Substitutions in a minibinder against a bacterial 4Fe-4S ferredoxin-type domain-containing protein

Target sequence: MTSTEIKQVANDLGADLCGIASIDSFSDSPKGFHPADVFKDTKSIISIACRVPESSFLANTKIPYTAVENLALARVSQIALSIVLYLEKQGAKTVLVPSEPYDYWDAEKMEGKGILSLKHLGYKAGLGYMGRNSLLCNESYGNLIKLGAVITDAVLVPDKISEGNMCPDICNLCELSCPVGAIENQKVNQKKCRQYSEIVNKRGAEIYTCYECRKVCPNRNGIK

Starting binder, 63 residues: SLSEEEKEELKKENIPKIMEILKRELGEGTMNEQYPIYMKFFESRSEEELEEFLKFLERRSGR

Co-folded model of the target and the binder:
Amino acid sequence: MTSTEIKQVANDLGADLCGIASIDSFSDSPKGFHPADVFKDTKSIISIACRVPESSFLANTKIPYTAVENLALARVSQIALSIVLYLEKQGAKTVLVPSEPYDYWDAEKMEGKGILSLKHLGYKAGLGYMGRNSLLCNESYGNLIKLGAVITDAVLVPDKISEGNMCPDICNLCELSCPVGAIENQKVNQKKCRQYSEIVNKRGAEIYTCYECRKVCPNRNGIK
Amino acid sequence: SLSEEEKEELKKENIPKIMEILKRELGEGTMNEQYPIYMKFFESRSEEELEEFLKFLERRSGR
Repeated sequence: MTSTEIKQVANDLGADLCGIASIDSFSDSPKGFHPADVFKDTKSIISIACRVPESSFLANTKIPYTAVENLALARVSQIALSIVLYLEKQGAKTVLVPSEPYDYWDAEKMEGKGILSLKHLGYKAGLGYMGRNSLLCNESYGNLIKLGAVITDAVLVPDKISEGNMCPDICNLCELSCPVGAIENQKVNQKKCRQYSEIVNKRGAEIYTCYECRKVCPNRNGIK
Repeated sequence: SLSEEEKEELKKENIPKIMEILKRELGEGTMNEQYPIYMKFFESRSEEELEEFLKFLERRSGR
């Protein structure tokens, strides 16, 4: 099977983006967060994305935005599972990389880390650059994407890492516009952000109440 | 090359252009809330930085 075939499968399943990285490009990964730390025989990483519609920002309440966020995550996760099943049928051992649950959680800092960073996998797979707001930004769809990934022992031709689409040095809009000052040097203080942006309403439902760093980004819809 | 006075004049002309593009792209409500902090930030930047940012925004105009 080839990288072109995998990308066609992902597209047929409804992914807006699919990129491939080689295990060889992860020599700079922190200890414990290398793809081979999760699955010893990993040779390739398949990163996928589904778009999030900009219309999510239009409503006078955060409920439609919350629904879109949850549905986009579920959609990309189900596509990743279908890719796992496809690759297994082709004889390749494949492991899904979920965004949650976190393998590590620090309750005092309200911080968690997944088993691998989907943004880092997407960057290595050529899906885009890391924005100043710590979101992956794609040439065609900007930061309005949700990511998924699988790792596999199948050997696939990797894509090149995206070149030269960094935020301009002067642009600081996402940091300036963060309601709680959580963004600094491409890092997000998870506690500040989550305490403001992830609330539980009177009926126990989780509401995502903030999208400012996506919304104010000049590249939010792409860079072409 | 430009004198320091010419650079300052270009800076004063470029900030309103940047703010007008941002108003159009982000909407009046968002821009009203962000205006003081954005203006303070841009006023602290050099003419060269502002010109670069204006060109960057203009390449995205119409979105």

The site on this ferredoxin-type protein lay across two loops and their adjoining helices. Binder helix 2 rested against target L173 and L176, while F41, R45, E49 and F53 of the binder gathered around target I170. Farther along helix 3, F56 covered target P168 and R60 reached target N219 and I223.

All structures and binding changes described here were computed, and none was measured experimentally. Each candidate was made from, and compared with, the best design up to that point, called the parent. Residues belong to the binder unless marked as the target's.

1. L26E+E49F+F56L+R63H changed the residues lying on target I170 (E49) and P168 (F56), and two that grazed target R220 (L26) and I223 (R63). Computed binding fell sharply. The binder could not be placed reliably, so no contacts were available to single out a cause.

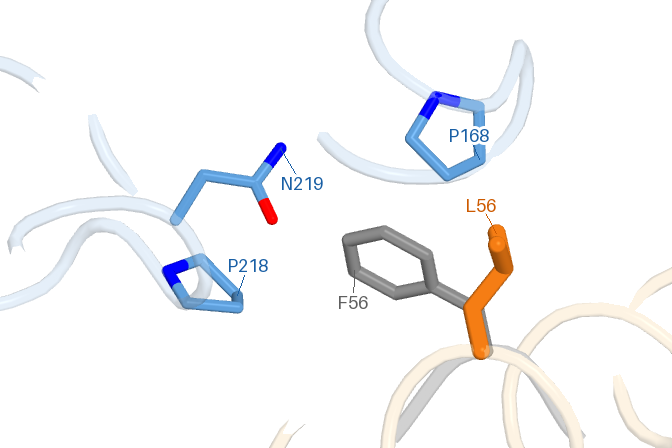
F56L, laid onto the parent's pose near target P168, P218 and N219, with the old side chain gray, the new one orange and target residues blue. These views use one predicted model apiece and draw its polar contacts as dashes; the text follows the consensus of the predictions, so the two can differ.

2. In L22Y+E49M+R63L, E49 had rested on target I170, R63 had brushed target I223, and L22 had made no lasting contact. The set was predicted to be deleterious. Its position on the target was uncertain, leaving the loss unexplained.

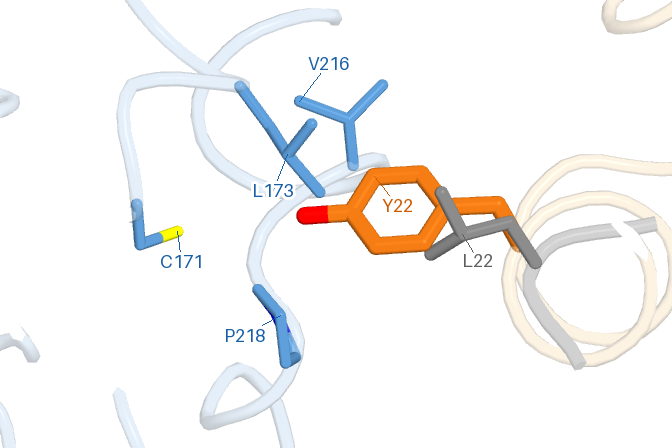
L22Y, laid onto the parent's pose, with target C171, L173, V216 and P218.

3. F42L replaced a helix 2 phenylalanine that had no regular partner on the target. Computed binding went down. The leucine also stayed clear of the target, so the interface offered no explanation; the ring may have supported the binder's own helical packing.

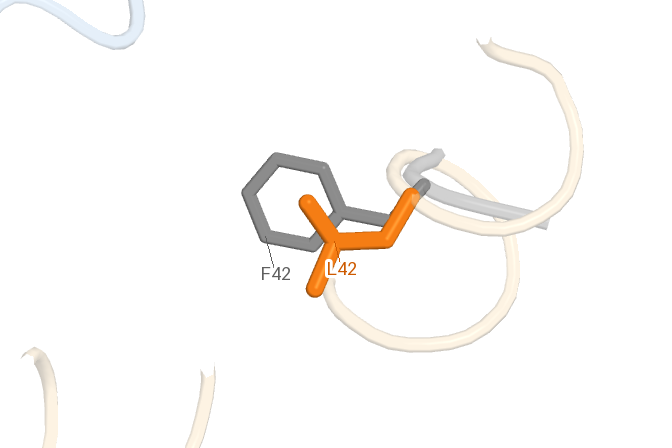
F42L, with the parent laid onto the new pose and no target residue close enough to draw.

4. R45K exchanged one basic residue for another in the loop before helix 3, where arginine lay against target I170. This was predicted to be beneficial, and the candidate became the parent. The lysine hydrogen-bonded to the backbone of target I170, and Q34 gained a hydrogen bond to target E212. With the charge unchanged, the smaller head group probably fitted better beside the target loop.

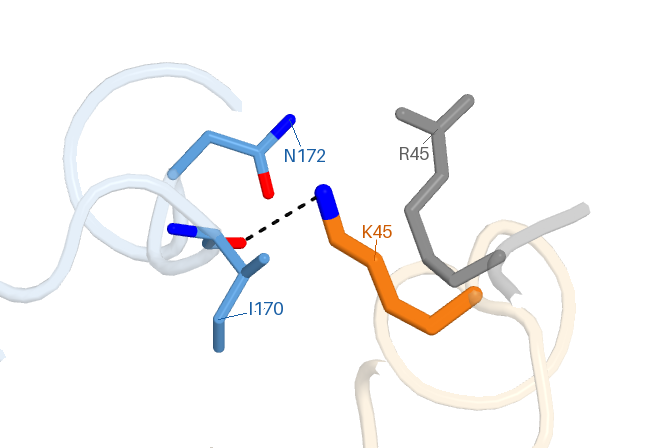
R45K beside target I170 and N172.

5. L22F+Q34E+F56T+L57N touched all three helices. In the parent, L22 and, more lightly, L57 met target P218, F56 covered target P168, and Q34 bonded to target E212 while lying on target V216. The prediction was strongly deleterious, and no dependable binding mode emerged. A glutamate facing target E212 could have been repelled, and threonine would have covered less of the proline, but neither effect was isolated.

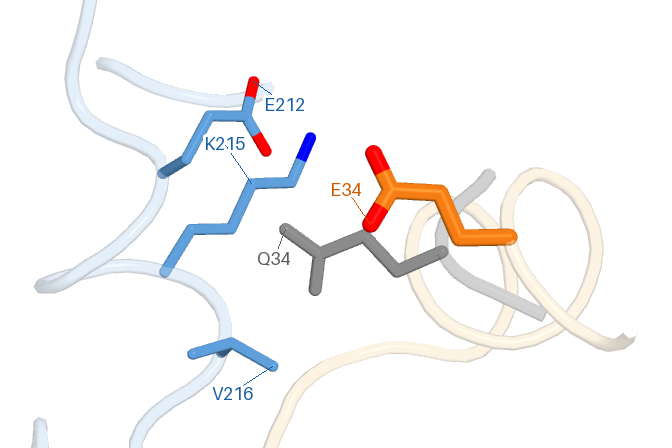
Q34E, laid onto the parent's pose, with target E212, K215 and V216.

6. F56K changed only the ring that covered target P168. Computed binding dropped steeply, and the binder no longer had a well-defined placement. Aromatic faces stack well against proline, and a flexible, charged lysine was presumably a poor replacement for that flat surface.

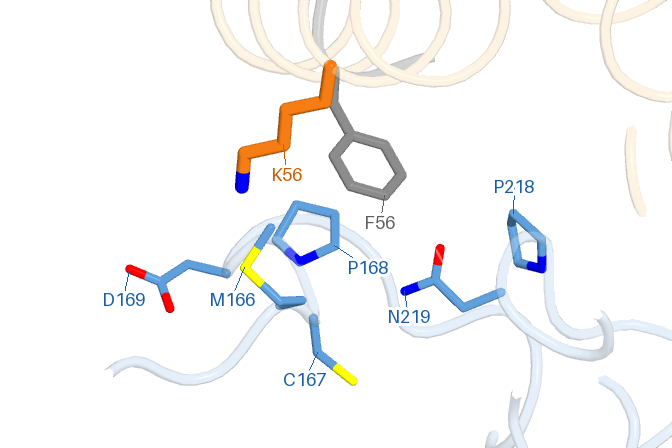
F56K, laid onto the parent's pose, with target M166 to D169, P218 and N219.

7. Q34Y+F41M+F56Y+S61Y altered Q34 at target E212 and V216, F41 on target I170, C171, L173 and L176, F56 on target P168, and the unengaged S61. Computed binding went up, and all four substitutions were carried forward. Y34 kept the hydrogen bond to target E212 and lay along target E212, K215 and V216. M41 fitted against target C171, N172, L173 and L176. Y56 still covered target P168 and added a hydrogen bond to target N219, while Y61 bonded to target N219 and the backbone of target P218. Elsewhere, the E25 backbone bonded to target N221, K45 settled against target I170, and R60 traded a bond to the target P218 backbone for a salt bridge with target E139; T30 left target K215. Tyrosine plausibly suited this mixed surface by offering both a ring and a hydroxyl, though no single substitution could be credited.

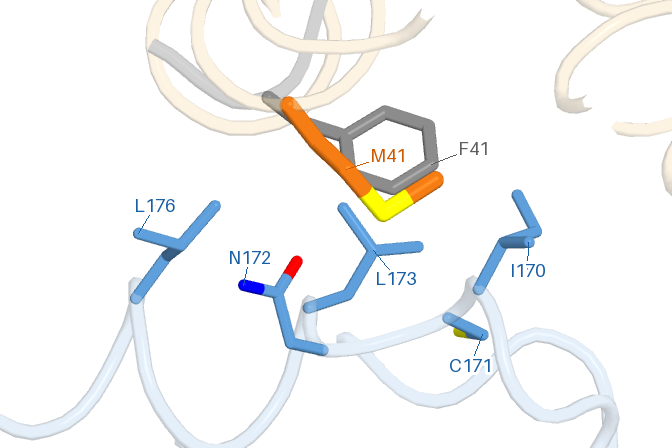
F41M among target I170, C171, N172, L173 and L176.

8. I37T+F42L+R59E changed I37, which sat on target L176 and S177, and two residues without persistent contacts. The combination was predicted to be strongly deleterious. T37 retained only target L176. Helix 1 contacts also rearranged: L22 moved from target P218 to L173, the E25 backbone bond switched from target N221 to R220, and L26 lost its backbone bond. F42L, already unfavorable alone, probably contributed.

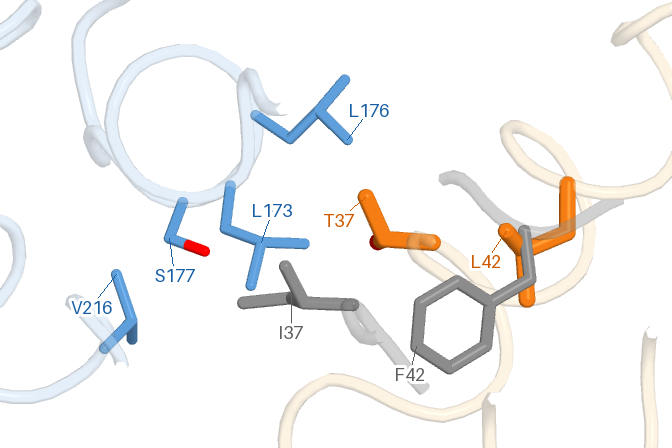
I37T and F42L, with target L173, L176, S177 and V216.

9. L26E+E33Y+R60P replaced three interface residues. L26 had lain on target P218 and R220, with a backbone bond to the latter, and E33 had paired with target K215, close to the like-charged target E212. R60 had engaged target E139, N165, N219 and I223. A large fall in computed binding followed. E26 found a salt bridge with target K224, but Y33 only skimmed target E212, P60 lost contact, and hydrogen bonds from E25, T30 and Y38 disappeared. The new ion pair apparently could not offset these losses, and proline may also have distorted helix 3.

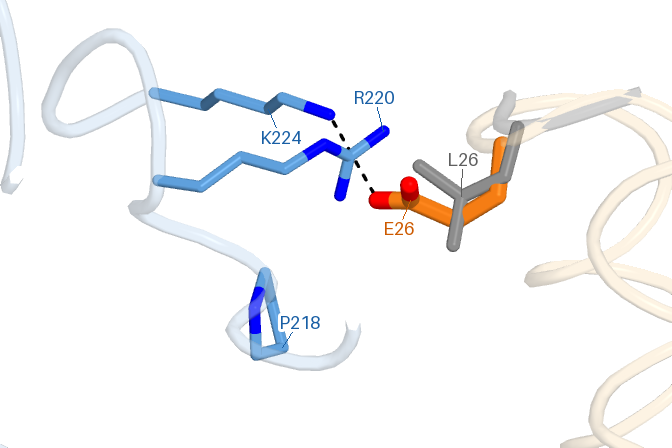
L26E near target P218, R220 and K224, with the parent laid onto the new pose.

10. Before L22F+T30F+Y56F, L22 touched target P218, T30 hydrogen-bonded to target R220, and Y56 engaged target P168 and N219. Computed binding went down markedly. F22 now met target L173, F30 met target V216, and F56 lay on target P168, P218 and N219 without a hydrogen bond. The E25 and L26 backbone bonds were lost too, suggesting that the added bulk kept helix 1 from seating on the target loop.

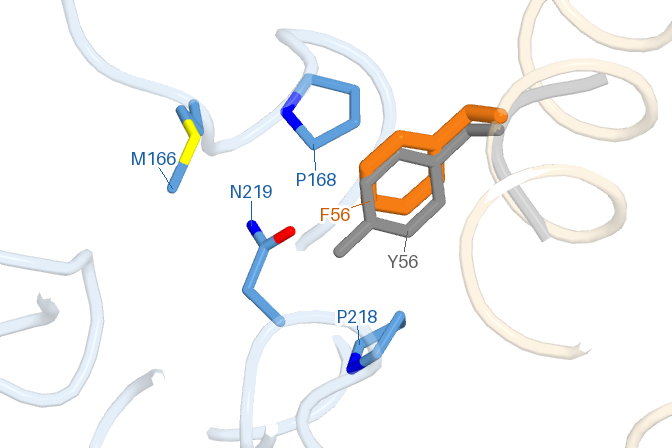
Y56F near target M166, P168, P218 and N219, with the parent laid onto the new pose.

11. L26M+E49S+Y61N involved L26 on target P218 and R220, E49 on target I170, and Y61, bonded to target P218 and N219. It was predicted to be deleterious. M26 and S49 kept their packing partners, but N61 made no sustained contact, and hydrogen bonds from positions 25, 26, 30 and 38 were lost. Asparagine may have been too short to reach the loop, or methionine may have seated helix 1 differently.

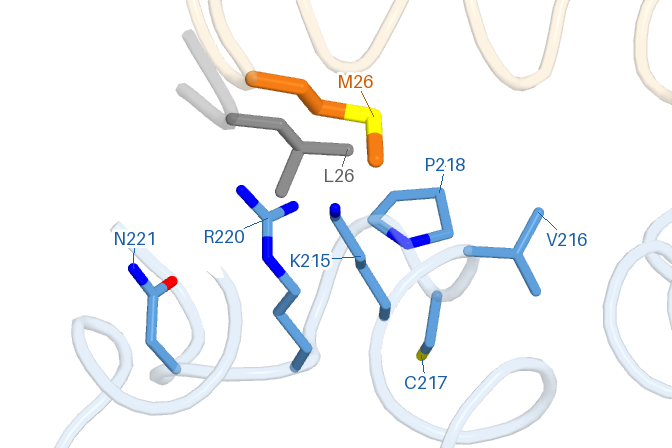
L26M beside target K215 to P218, R220 and N221.

12. K11R+S46D+R59E changed residues in helix 1, the loop before helix 3, and helix 3 itself, none in regular contact with the target. Computed binding rose, making this the new parent. The new side chains also stayed off the target, so their contacts did not explain the gain. Aspartate can cap the start of a helix, and altered surface charges might have steadied the fold, but both ideas were conjecture.

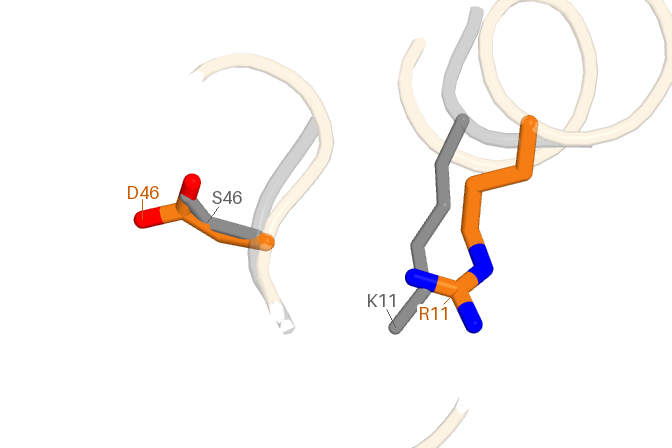
K11R and S46D, with no target residue close enough to draw.

13. Y38I replaced a helix 2 tyrosine that spanned target L173 and V216 and hydrogen-bonded to the valine's backbone. The substitution was predicted to be deleterious. I38 only just reached target L173; L26 lost its packing on target P218 and R220, and E25 its bond to target N221, although T30 picked up target K215. Hydrophobicity alone seemed insufficient without tyrosine's reach and hydroxyl.

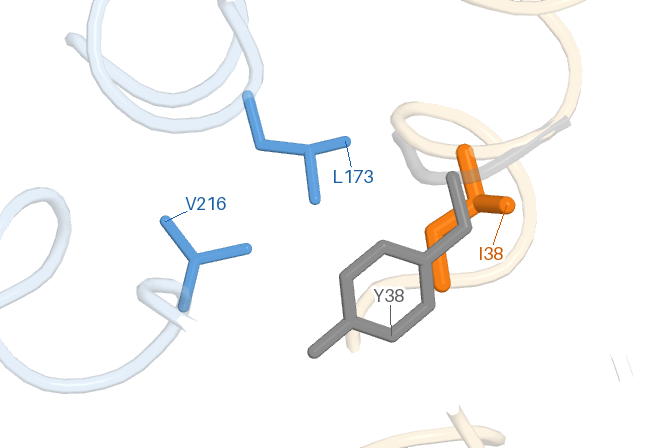
Y38I with target L173 and V216.

14. L22M+E49I+F53K+R60H changed L22 at target P218, E49 at target I170, F53 on target P168, I170 and C171, and R60 at target N165, N219 and I223. Computed binding fell far below the parent's, with no trustworthy placement. Putting lysine on the nonpolar patch under F53 was a likely cost, as was shortening R60, but their shares could not be separated.

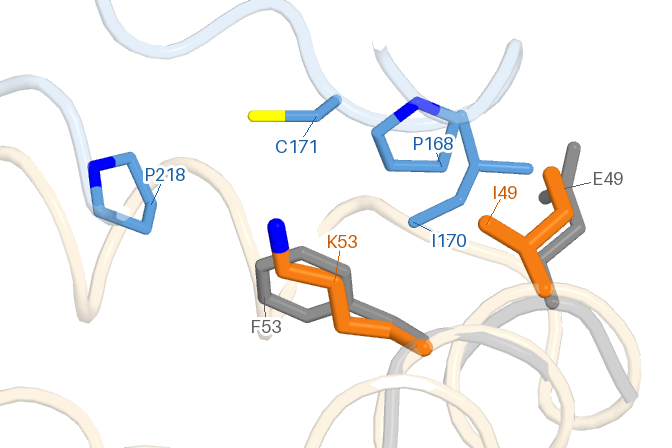
F53K and E49I, laid onto the parent's pose, with target P168, I170, C171 and P218.

15. L22F+L26T+T30F+Y56F replaced both leucines on target P218, the threonine bonded to target R220, and the tyrosine that now engaged target M166, P168 and N219. The predicted effect was strongly deleterious. F22 and T26 still met target P218, F30 lay on target K215 and R220, and F56 covered target P168. However, hydrogen bonds from positions 25, 26, 30 and 56 were gone. As in candidate 10, nonpolar contact appeared not to make up for them.

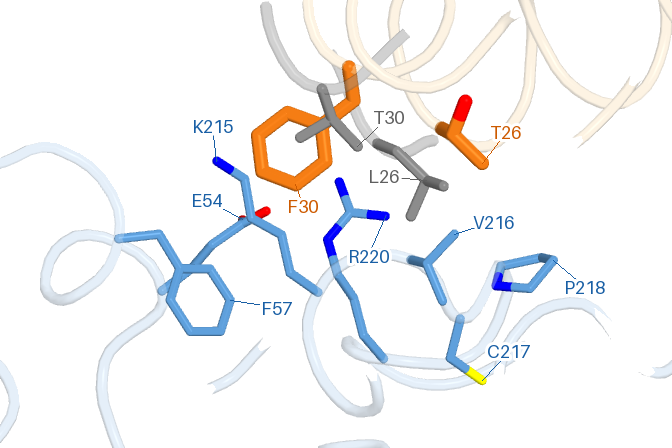
L26T and T30F, with target K215 to P218 and R220.

16. E52Q removed the charge from a helix 3 residue at the fringe of target I170. It was predicted to be neutral, and the parent was retained. Glutamine made the same glancing contact, suggesting that this charge mattered little.

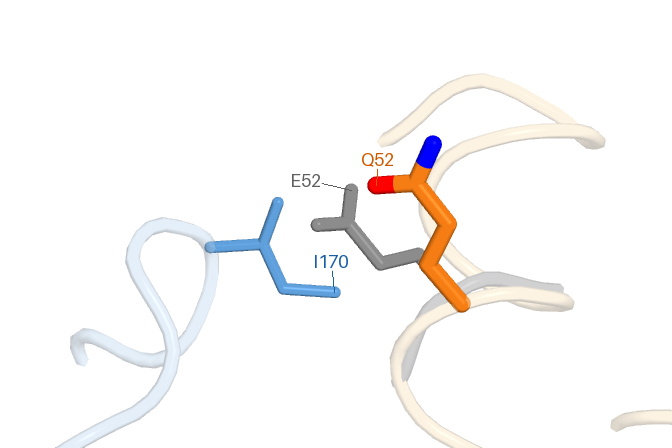
E52Q beside target I170.

17. E25S+I37W+Y38S+M41I changed E25, whose backbone bonded to target N221, and the face of helix 2: I37 on target L176 and S177, Y38 on target L173 and V216, and M41 on target C171 to L173 and L176. Computed binding dropped heavily, and the binder shifted on the site. W37 reached target S177 and V216, I41 kept only the two target leucines, S38 lost contact, and S25 grazed target R220. L22 and L26 both left target P218. Redistributing bulk along helix 2 probably spoiled its fit.

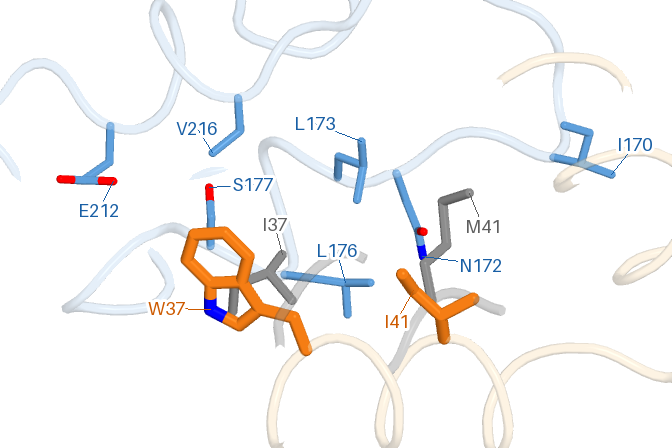
M41I and I37W, with target N172, L173, L176, S177 and V216 among the residues drawn.

18. I37T+K45L+Y61F altered I37 on target L176 and S177, K45 on target I170 and its backbone, and Y61, which now bonded to target N219 and rested on target I223. Computed binding was essentially unchanged, so the parent stayed. T37 kept both partners, L45 only brushed target I170, and F61 retained target I223. The hydrogen bonds from positions 45 and 61 thus seemed dispensable in this background, although opposing effects could have cancelled.

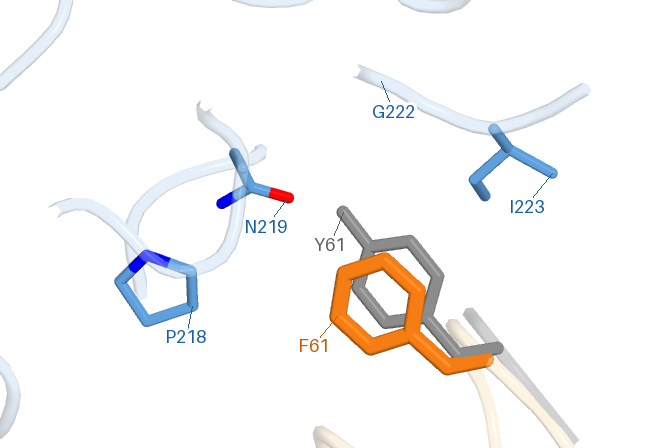
Y61F near target P218, N219, G222 and I223.

The best design was candidate 12, which carried K11R+Q34Y+F41M+R45K+S46D+F56Y+R59E+S61Y. Its computed binding was far above that of the start, and its interface was modelled with confidence.

Final sequence: SLSEEEKEELRKENIPKIMEILKRELGEGTMNEYYPIYMKMFESKDEEELEEFLKYLEERYGR

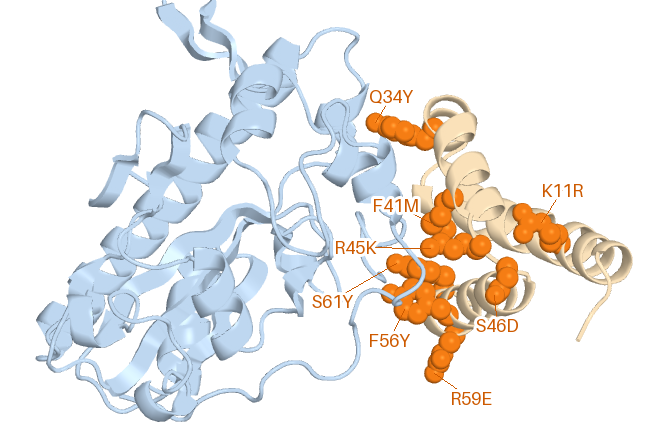
The whole final complex, with the target pale blue, the binder pale orange, and side chains that differ from the start as orange spheres.

The predictions favored a binder that covered the target's exposed nonpolar residues with large side chains. Position 56 wanted an aromatic ring on target P168, and position 38 a tyrosine reaching across target L173 to the V216 backbone; single substitutions supported both. On evidence from combined changes, the rest of the center was well served by F53 on target P168, I170 and C171, M41 on target L173 and L176, and Y34 along target E212, K215 and V216.

Around that center, the predictions favored hydrogen bonds to the target loop from N219 to N221, supplied by Y56, R60, T30 and the backbones of E25 and L26, with L22 and L26 seated on target P218. Lysine was preferred to arginine at 45. There appeared to be room for glutamine at 52 and, together, for threonine at 37, leucine at 45 and phenylalanine at 61.

The changes to avoid, as modelled, were lysine in place of the rings over target P168, shorter side chains at 38 or 60, and combinations that enlarged 22 and 30 or replaced L26. F42 was also worth keeping, even though it made no lasting contact with the target.